# Designing a nanobody against a putative DNA-binding protein of the MmcQ/YjbR family

Target sequence: MRYAEIERFCLSLPATSSVVQWGGVHVFKVGGKMFALLSPMEERPQTLAFKVSDDSFHILTQQDGIAPAPYLAKSHWIQLDKLDLMGAKELKAYLTRAHGLIAAGLSKKKRAELGLAL

Starting nanobody, numbered sequentially rather than by an antibody scheme: EVQLVESGGGVVQPGRSLRLSCAASGFTISDDVLHWVRQAPGKGLEWIGNIFDDGRTNYNPSLKSLVTISRDDSTNTLYLQMNSLRAEDTAIYYCAKLNFDGPDFYHGSPDFYWGKGTLVTVSS

Backbone model:
Amino acid sequence: MRYAEIERFCLSLPATSSVVQWGGVHVFKVGGKMFALLSPMEERPQTLAFKVSDDSFHILTQQDGIAPAPYLAKSHWIQLDKLDLMGAKELKAYLTRAHGLIAAGLSKKKRAELGLAL
Amino acid sequence: EVQLVESGGGVVQPGRSLRLSCAASGFTISDDVLHWVRQAPGKGLEWIGNIFDDGRTNYNPSLKSLVTISRDDSTNTLYLQMNSLRAEDTAIYYCAKLNFDGPDFYHGSPDFYWGKGTLVTVSS
């Protein structure tokens, strides 16, 4: 997926917002909690980090160009060293899972306020 | 529903080659990314490689000279070719597809649809 496609897809997920922080990083959030980080648009190479499950963390970090995300490895975030390491369908599935994993960590009250499924 | 059935395992001698099959049903394998993963006795899961919907492949760097992933879209079947087999290649071999079922993973649903696995034993 290209940079703009990733932005558009993340923002299409329920109750998602974005903010630019840390010198141009696009931070995608659900319920005020981040689930994906897209590097500054002008940076080369452009990178993407997102939350994964425990099983996906161990499988994905064995792949070339995929590593534990800096400062977030203990929370099982991974980083793609470049945006084309996955096909669009697989990346959309992982980004949807990242959103869902973070949303599941929200309180029941917060999820209800945001219209999120349990 | 989604089912994955591995076959082709068995006892083989070191140095030989073996081809494993994964018969898929409930989805079209050319529409998804399929993975091969193995688990040796007493060890964690080891990712072998995948095949993308466009047919590109990616491999674990430690295995890439020994394995080839392919598929046959007409039979909806994924393959793993393994060469120069060694005793450390003894494992249960699984094919896997990402479980993209939305709310179900909120309740501890598995990340992947897994087959039952096929046992490969490399022994003289």

Every structure and effect here is computed, not measured, with effects judged by comparing predicted interfaces.

## Candidate 1

Binder Asp31 makes a backbone hydrogen bond to target Lys89, while CDR3's Phe100 and Phe105 rest on target Ala93 and Arg97, respectively. What does Asp31Ile/Phe100Ile/Phe105Gln do?

Prediction: Modelled binding hardly changes, so the starting design remains the parent sequence. Ile31 loses the hydrogen bond and Gln105 only grazes target Arg97, but Ile100 meets target Lys89 and Ala93, perhaps compensating.

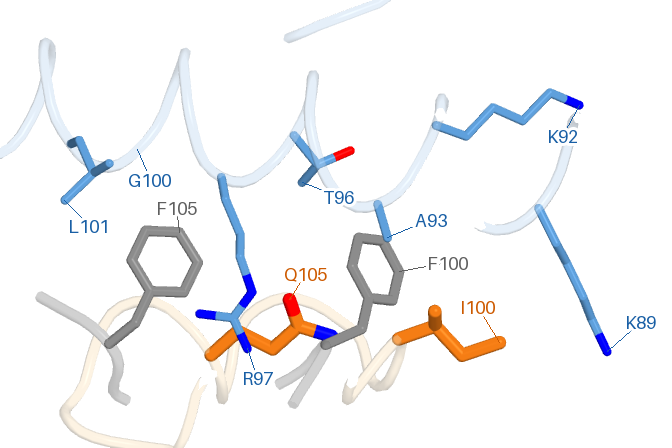
Phe100Ile/Phe105Gln near target Lys89, Ala93 and Arg97, with old side chains gray, new ones orange and target residues blue. Only one of the repeated predictions is pictured each time, with dashes for its possible hydrogen bonds; the text goes by what most predictions agree on, which may be fewer bonds.

## Candidate 2

In CDR2, Phe52 brushes target Leu85, Met86, Gly87 and Glu90. How does Phe52Asn fare?

Prediction: It is predicted to boost binding and joins the parent sequence. Asn52 makes no lasting contact, binder Phe112 gains target Asp55, and binder Asp32 loses its salt bridge to target Lys89. These contacts do not readily explain the gain.

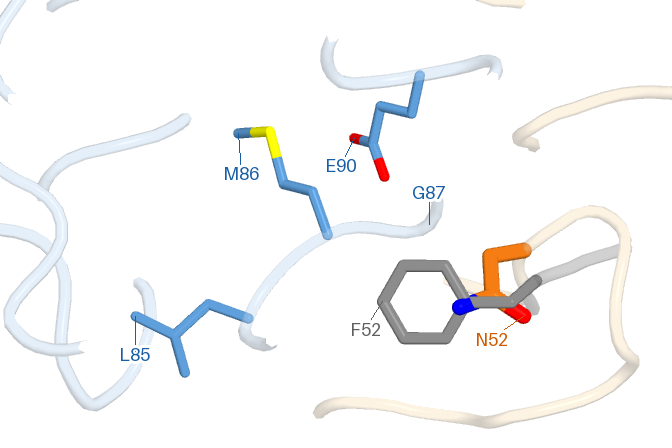
Phe52Asn beside target Leu85, Met86, Gly87 and Glu90.

## Candidate 3

CDR3's Asp111 hydrogen-bonds to target Ser53 and Ser56 and leans on Arg97. Binder Phe112 covers target Asp55, Ser56 and Ile59, and binder Asp31 bonds to target Lys89. What follows from Asp31Asn/Asp111Asn/Phe112Pro?

Prediction: The predicted effect is strongly negative. Asn31 keeps its backbone bond, but both serine bonds vanish, Pro112 makes little contact and the pose shifts. Either CDR3 substitution could be responsible.

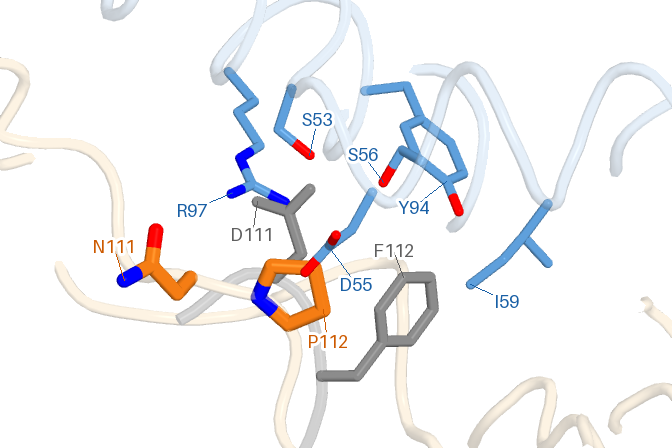
Asp111Asn/Phe112Pro near target Ser53, Ser56, Ile59 and Arg97.

## Candidate 4

CDR3's Tyr106 lies against target Gly100 and Leu118, while binder Asp111 holds the two target serines. What about Tyr106Arg/Asp111Gly?

Prediction: This candidate is predicted to bind far worse. Arg106 hydrogen-bonds to the backbone of target Leu118, and Gly111 makes a backbone bond to target Asp55. Neither seems to replace the lost serine bonds.

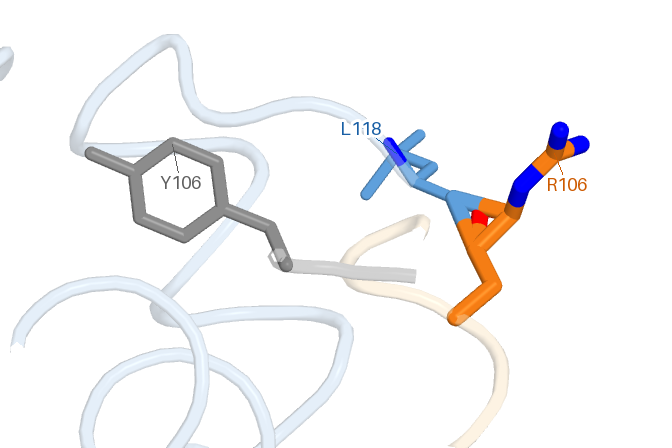
Tyr106Arg beside target Leu118, with the old binder overlaid on the new pose.

## Candidate 5

Binder Asp111 engages target Ser53, Ser56 and Arg97. What does Asp111Pro do alone?

Prediction: It is computed to be highly unfavorable. Pro111 only skims target Ser53 and Arg97, and binder Tyr106 leaves target Leu118. Proline's side chain cannot hydrogen-bond to the serines, a likely cause, though its ring may also distort the loop.

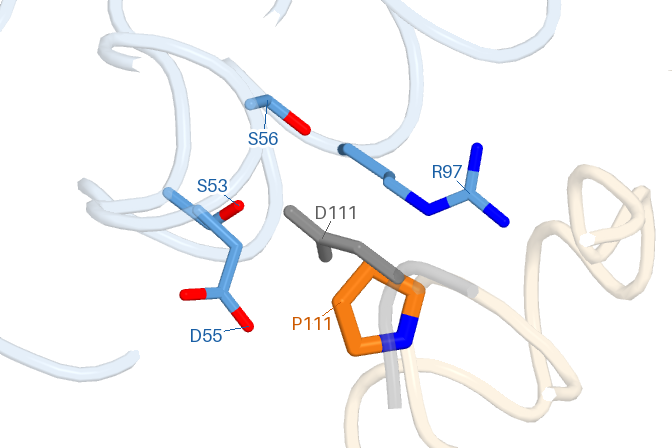
Asp111Pro among target Ser53, Asp55, Ser56 and Arg97.

## Candidate 6

CDR2's Asn58 has no steady partner, and binder Phe100 touches target Lys89 and Ala93. How does Asn58Lys/Phe100Thr compare?

Prediction: The pair is more likely to bind, by the model, and both substitutions are carried forward. Lys58 hydrogen-bonds to the backbone of target Leu85, Thr100 keeps both contacts, and binder Asp32 regains its salt bridge. The longer lysine or the smaller, polar threonine may suit this charged patch.

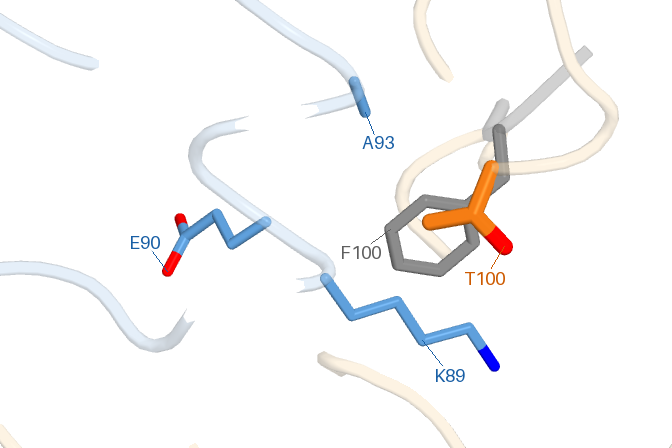
Phe100Thr near target Lys89, Glu90 and Ala93.

## Candidate 7

CDR1's His35 grazes target Gln63, binder Phe105 rests on target Arg97, and CDR3's Ser109 lacks a stable contact. What comes of His35Ser/Phe105Val/Ser109Asp?

Prediction: The predicted effect is positive, and all three enter the parent sequence. Ser35 has no steady partner, Val105 nestles against target Arg97, Gly100 and Leu101, and Asp109 makes a backbone bond to target Arg97. Binder Tyr106 trades target Gly100 for Arg111. Compact valine may fit the helix better, but its share is not isolated.

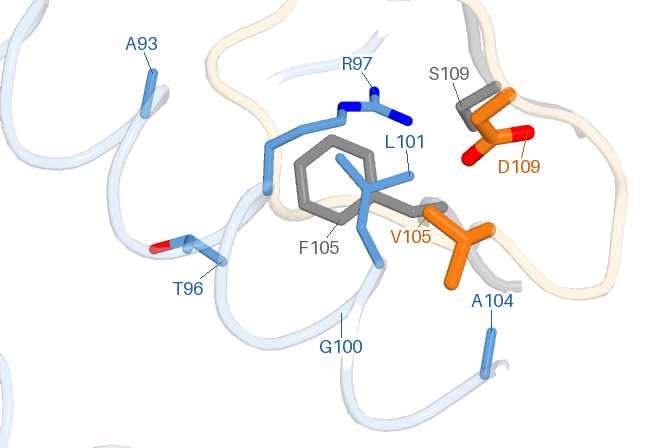
Phe105Val/Ser109Asp near target Arg97, Gly100 and Leu101.

## Candidate 8

CDR1's Val33 touches target Glu90, and CDR3's Pro103 touches target Arg97. Binder Asp111 now forms a salt bridge with that arginine besides its serine bonds. What does Val33Thr/Pro103Arg/Asp111Pro bring?

Prediction: It is predicted to diminish binding sharply. Thr33 keeps its contact, Arg103 finds none, and Pro111 retains only packing against target Arg97. Given candidate 5, the proline at 111 could suffice to explain this.

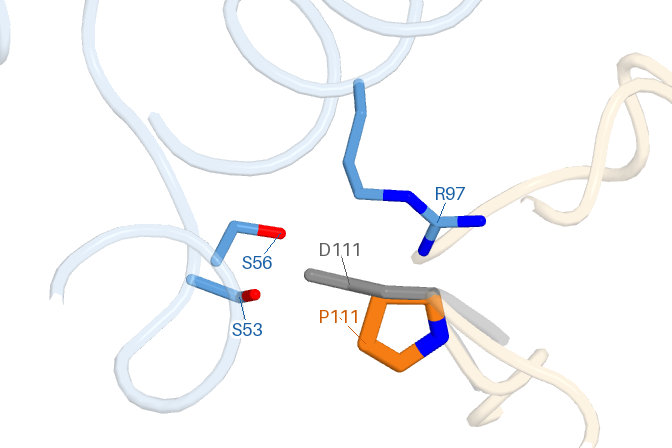
Asp111Pro beside target Ser53, Ser56 and Arg97.

## Candidate 9

CDR3's Leu98 sits against target Glu90 and Tyr94, and binder Tyr106 against target Ala104, Arg111, Ala117 and Leu118. Where does Leu98Lys/Tyr106Trp lead?

Prediction: The combination is computed to be unfavorable. Trp106 keeps those partners and adds target Ala103, while Lys98 retains only target Tyr94. Placing a charge where leucine was packed may be costly, though the bulkier ring could also contribute.

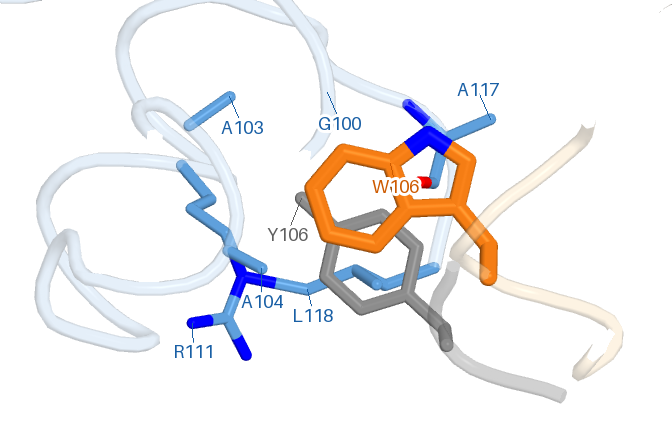
Tyr106Trp among target Ala103, Ala104, Arg111, Ala117 and Leu118.

## Candidate 10

CDR2's Arg56 brushes target Gly87, CDR3's Pro110 makes a backbone bond to target Arg97, and binder Asp111 holds that arginine and both serines. What happens with Arg56Thr/Pro110Gln/Asp111Ser?

Prediction: The computed effect is neutral, and the parent sequence stays. Thr56 and Gln110 make little contact. Ser111 loses the salt bridge but still bonds to target Ser53 and Ser56, suggesting that those bonds matter more than the charge. New backbone bonds from binder Asn99 and Asp101 to target Arg97 may also compensate.

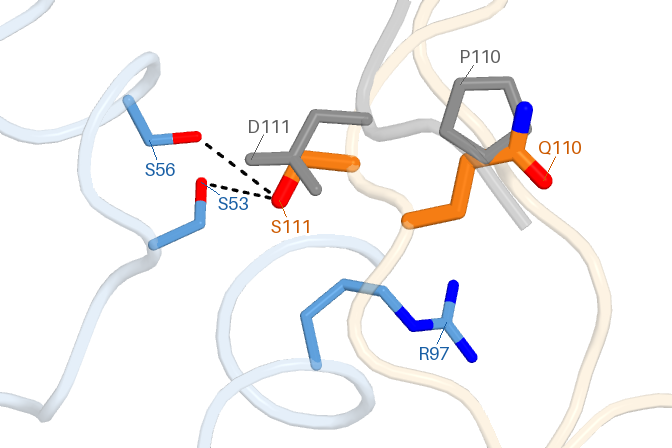
Pro110Gln/Asp111Ser near target Ser53, Ser56 and Arg97.

## Candidate 11

Binder Tyr106 contacts target Ala104, Arg111, Ala117 and Leu118. What if Tyr106Phe removes its hydroxyl?

Prediction: Binding is predicted to stay about level, and the substitution is not kept. Phe106 occupies much the same patch, exchanging target Leu118 for Ala103, so the hydroxyl appears dispensable.

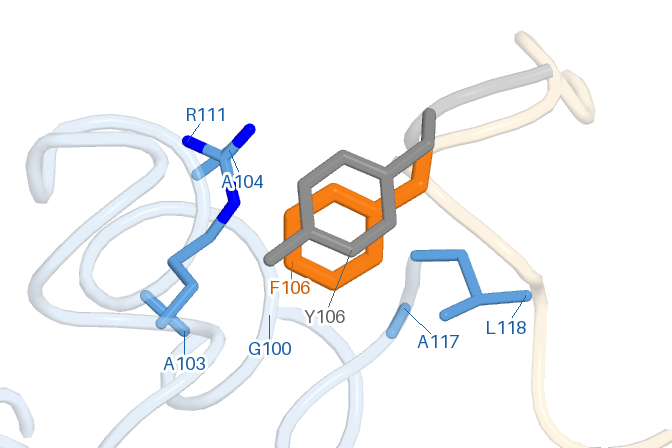
Tyr106Phe among target Ala103, Ala104, Arg111, Ala117 and Leu118.

## Candidate 12

CDR1's Asp32 forms a salt bridge with target Lys89. How does Asp32Trp turn out?

Prediction: By the model, this candidate is much less likely to bind. Trp32 rests on the lysine without pairing with its charge, and binder Thr100 and Val105 lose target Lys89 and Arg97, respectively. Since candidate 2 improves while losing this bridge, tryptophan's bulk probably adds to the damage.

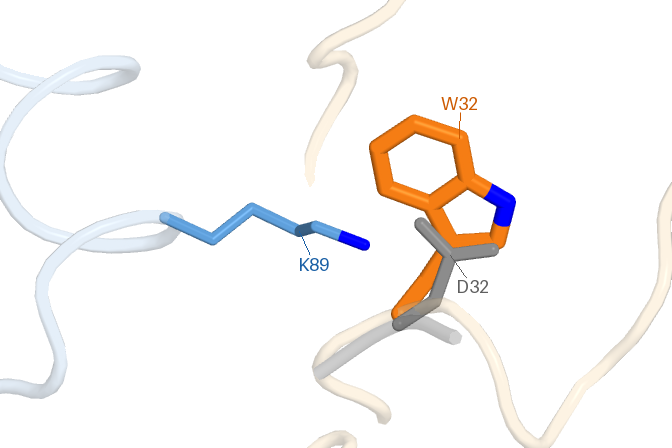
Asp32Trp beside target Lys89.

## Candidate 13

Binder Val105 touches target Arg97, Gly100 and Leu101, while binder Asp111 bonds to target Ser53, Ser56 and Arg97. What is the effect of Val105Tyr/Asp111Pro?

Prediction: The pair is predicted to bind much worse. Tyr105 moves to target Thr96, Pro111 again lacks the polar bonds, and binder Tyr106 slides from target Ala104 and Arg111 to His99 and Gly100. Proline is the likely cause, leaving the new tyrosine's effect unclear.

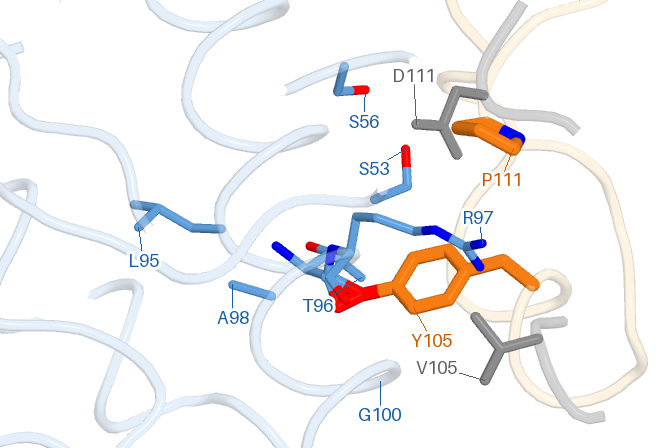
Val105Tyr/Asp111Pro near target Ser53, Ser56, Thr96 and Arg97.

## Candidate 14

Binder Lys58 now hydrogen-bonds to target Gln63 and Leu85 and pairs with Glu90, while binder Asp109 makes a backbone bond to target Arg97. What does reverting both, with Lys58Asn/Asp109Ser, do?

Prediction: Little changes in computed binding, and the parent sequence stands. Neither restored residue holds a contact, though binder Arg56 gains a bond to the backbone of target Asp84. The earlier gains may therefore owe more to the other substitutions in candidates 6 and 7.

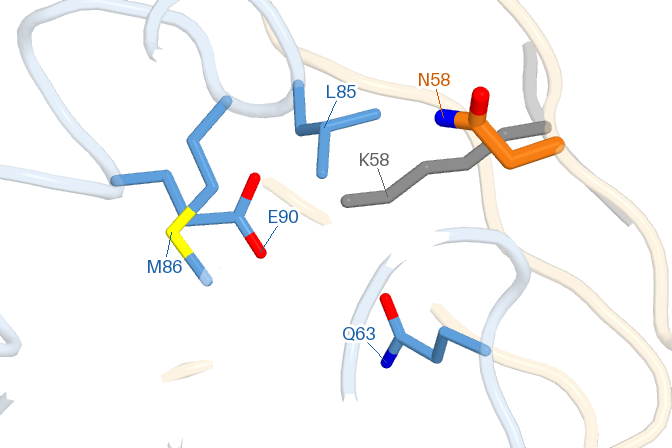
Lys58Asn near target Gln63, Leu85 and Glu90.

## Candidate 15

Binder Val33 and Pro103 lie against target Glu90 and Arg97, respectively, and binder Asp111 ties together target Ser53, Ser56 and Arg97. How does Val33Tyr/Pro103Trp/Asp111Leu fare?

Prediction: A large negative effect is predicted. The pose shifts, with Tyr33 on target Lys89 and Glu90, Trp103 on target Ala117, and Leu111 on target Ile59. The new packing apparently cannot replace the lost polar bonds.

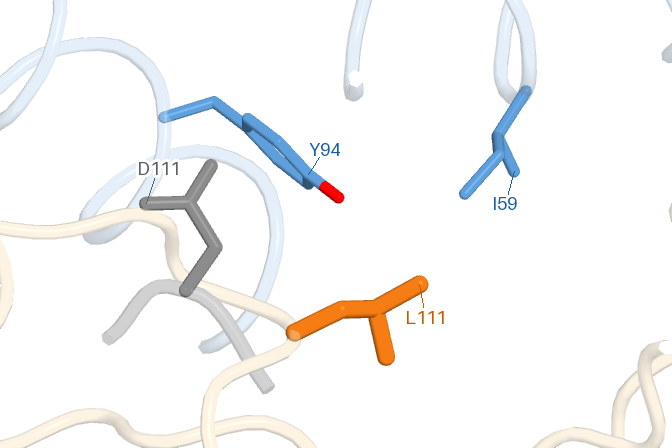
Asp111Leu near target Ile59 and Tyr94, with the old binder overlaid on the new pose.

## Candidate 16

Binder Arg56 grazes target Gly87, binder Tyr106 lies among target Ala104, Arg111, Ala117 and Leu118, and binder Phe112 skims target Ser56 and Tyr94. What results from Arg56Asn/Tyr106Leu/Phe112His?

Prediction: These substitutions are predicted to diminish binding greatly. None of the new residues keeps a steady contact. Position 106 gives up the most packing and is a plausible cause, although the other two cannot be excluded.

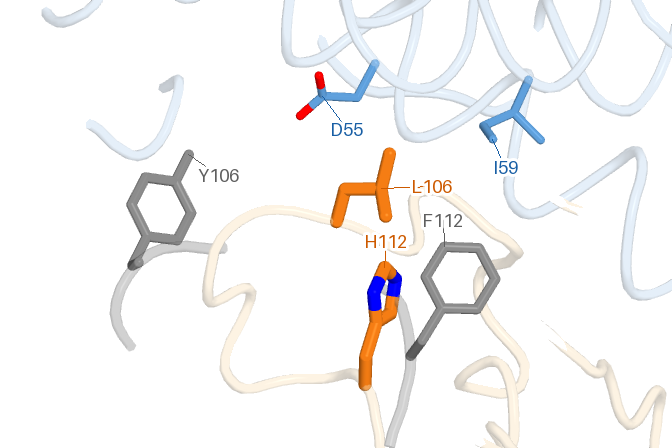
Tyr106Leu/Phe112His with target Asp55 and Ile59, the old binder overlaid on the new pose.

## What the target wants from a binder

The best design is candidate 7, which carries His35Ser/Phe52Asn/Asn58Lys/Phe100Thr/Phe105Val/Ser109Asp. It is predicted to bind far better than the start, with a confidently modelled interface.

Final sequence: EVQLVESGGGVVQPGRSLRLSCAASGFTISDDVLSWVRQAPGKGLEWIGNINDDGRTKYNPSLKSLVTISRDDSTNTLYLQMNSLRAEDTAIYYCAKLNTDGPDVYHGDPDFYWGKGTLVTVSS

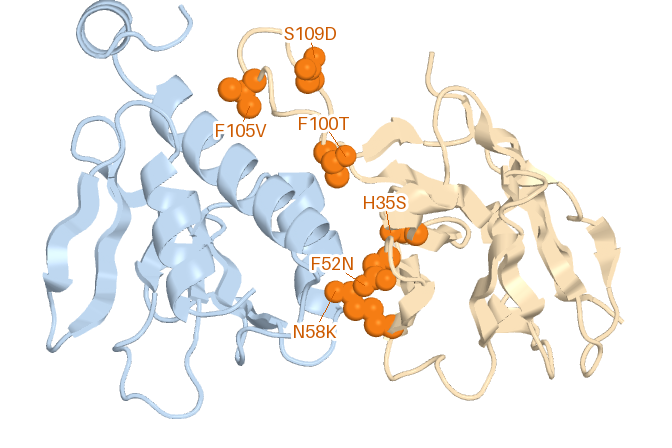
The final complex, with the target pale blue, the binder pale orange and side chains that differ from the start as orange spheres.

The predictions most clearly favor a short side chain at binder position 111 that hydrogen-bonds to target Ser53 and Ser56: aspartate or, in one combination, serine. They also favor aspartate over tryptophan at 32, facing target Lys89, and probably tyrosine or phenylalanine at 106 and leucine at 98.

Asparagine is preferred to phenylalanine at 52, and the smaller Ser35, Thr100 and Val105 do well in combination, while Lys58 and Asp109 seem optional. Binder framework residues Val37, Leu45 and Trp47 meet the target around Ile59 and Gln62, but their importance is untested.

The predictions argue most directly against proline at 111 and tryptophan at 32. They also disfavor the combinations that put asparagine, glycine or leucine at 111, remove the aromatic ring at 106, or bring lysine to 98.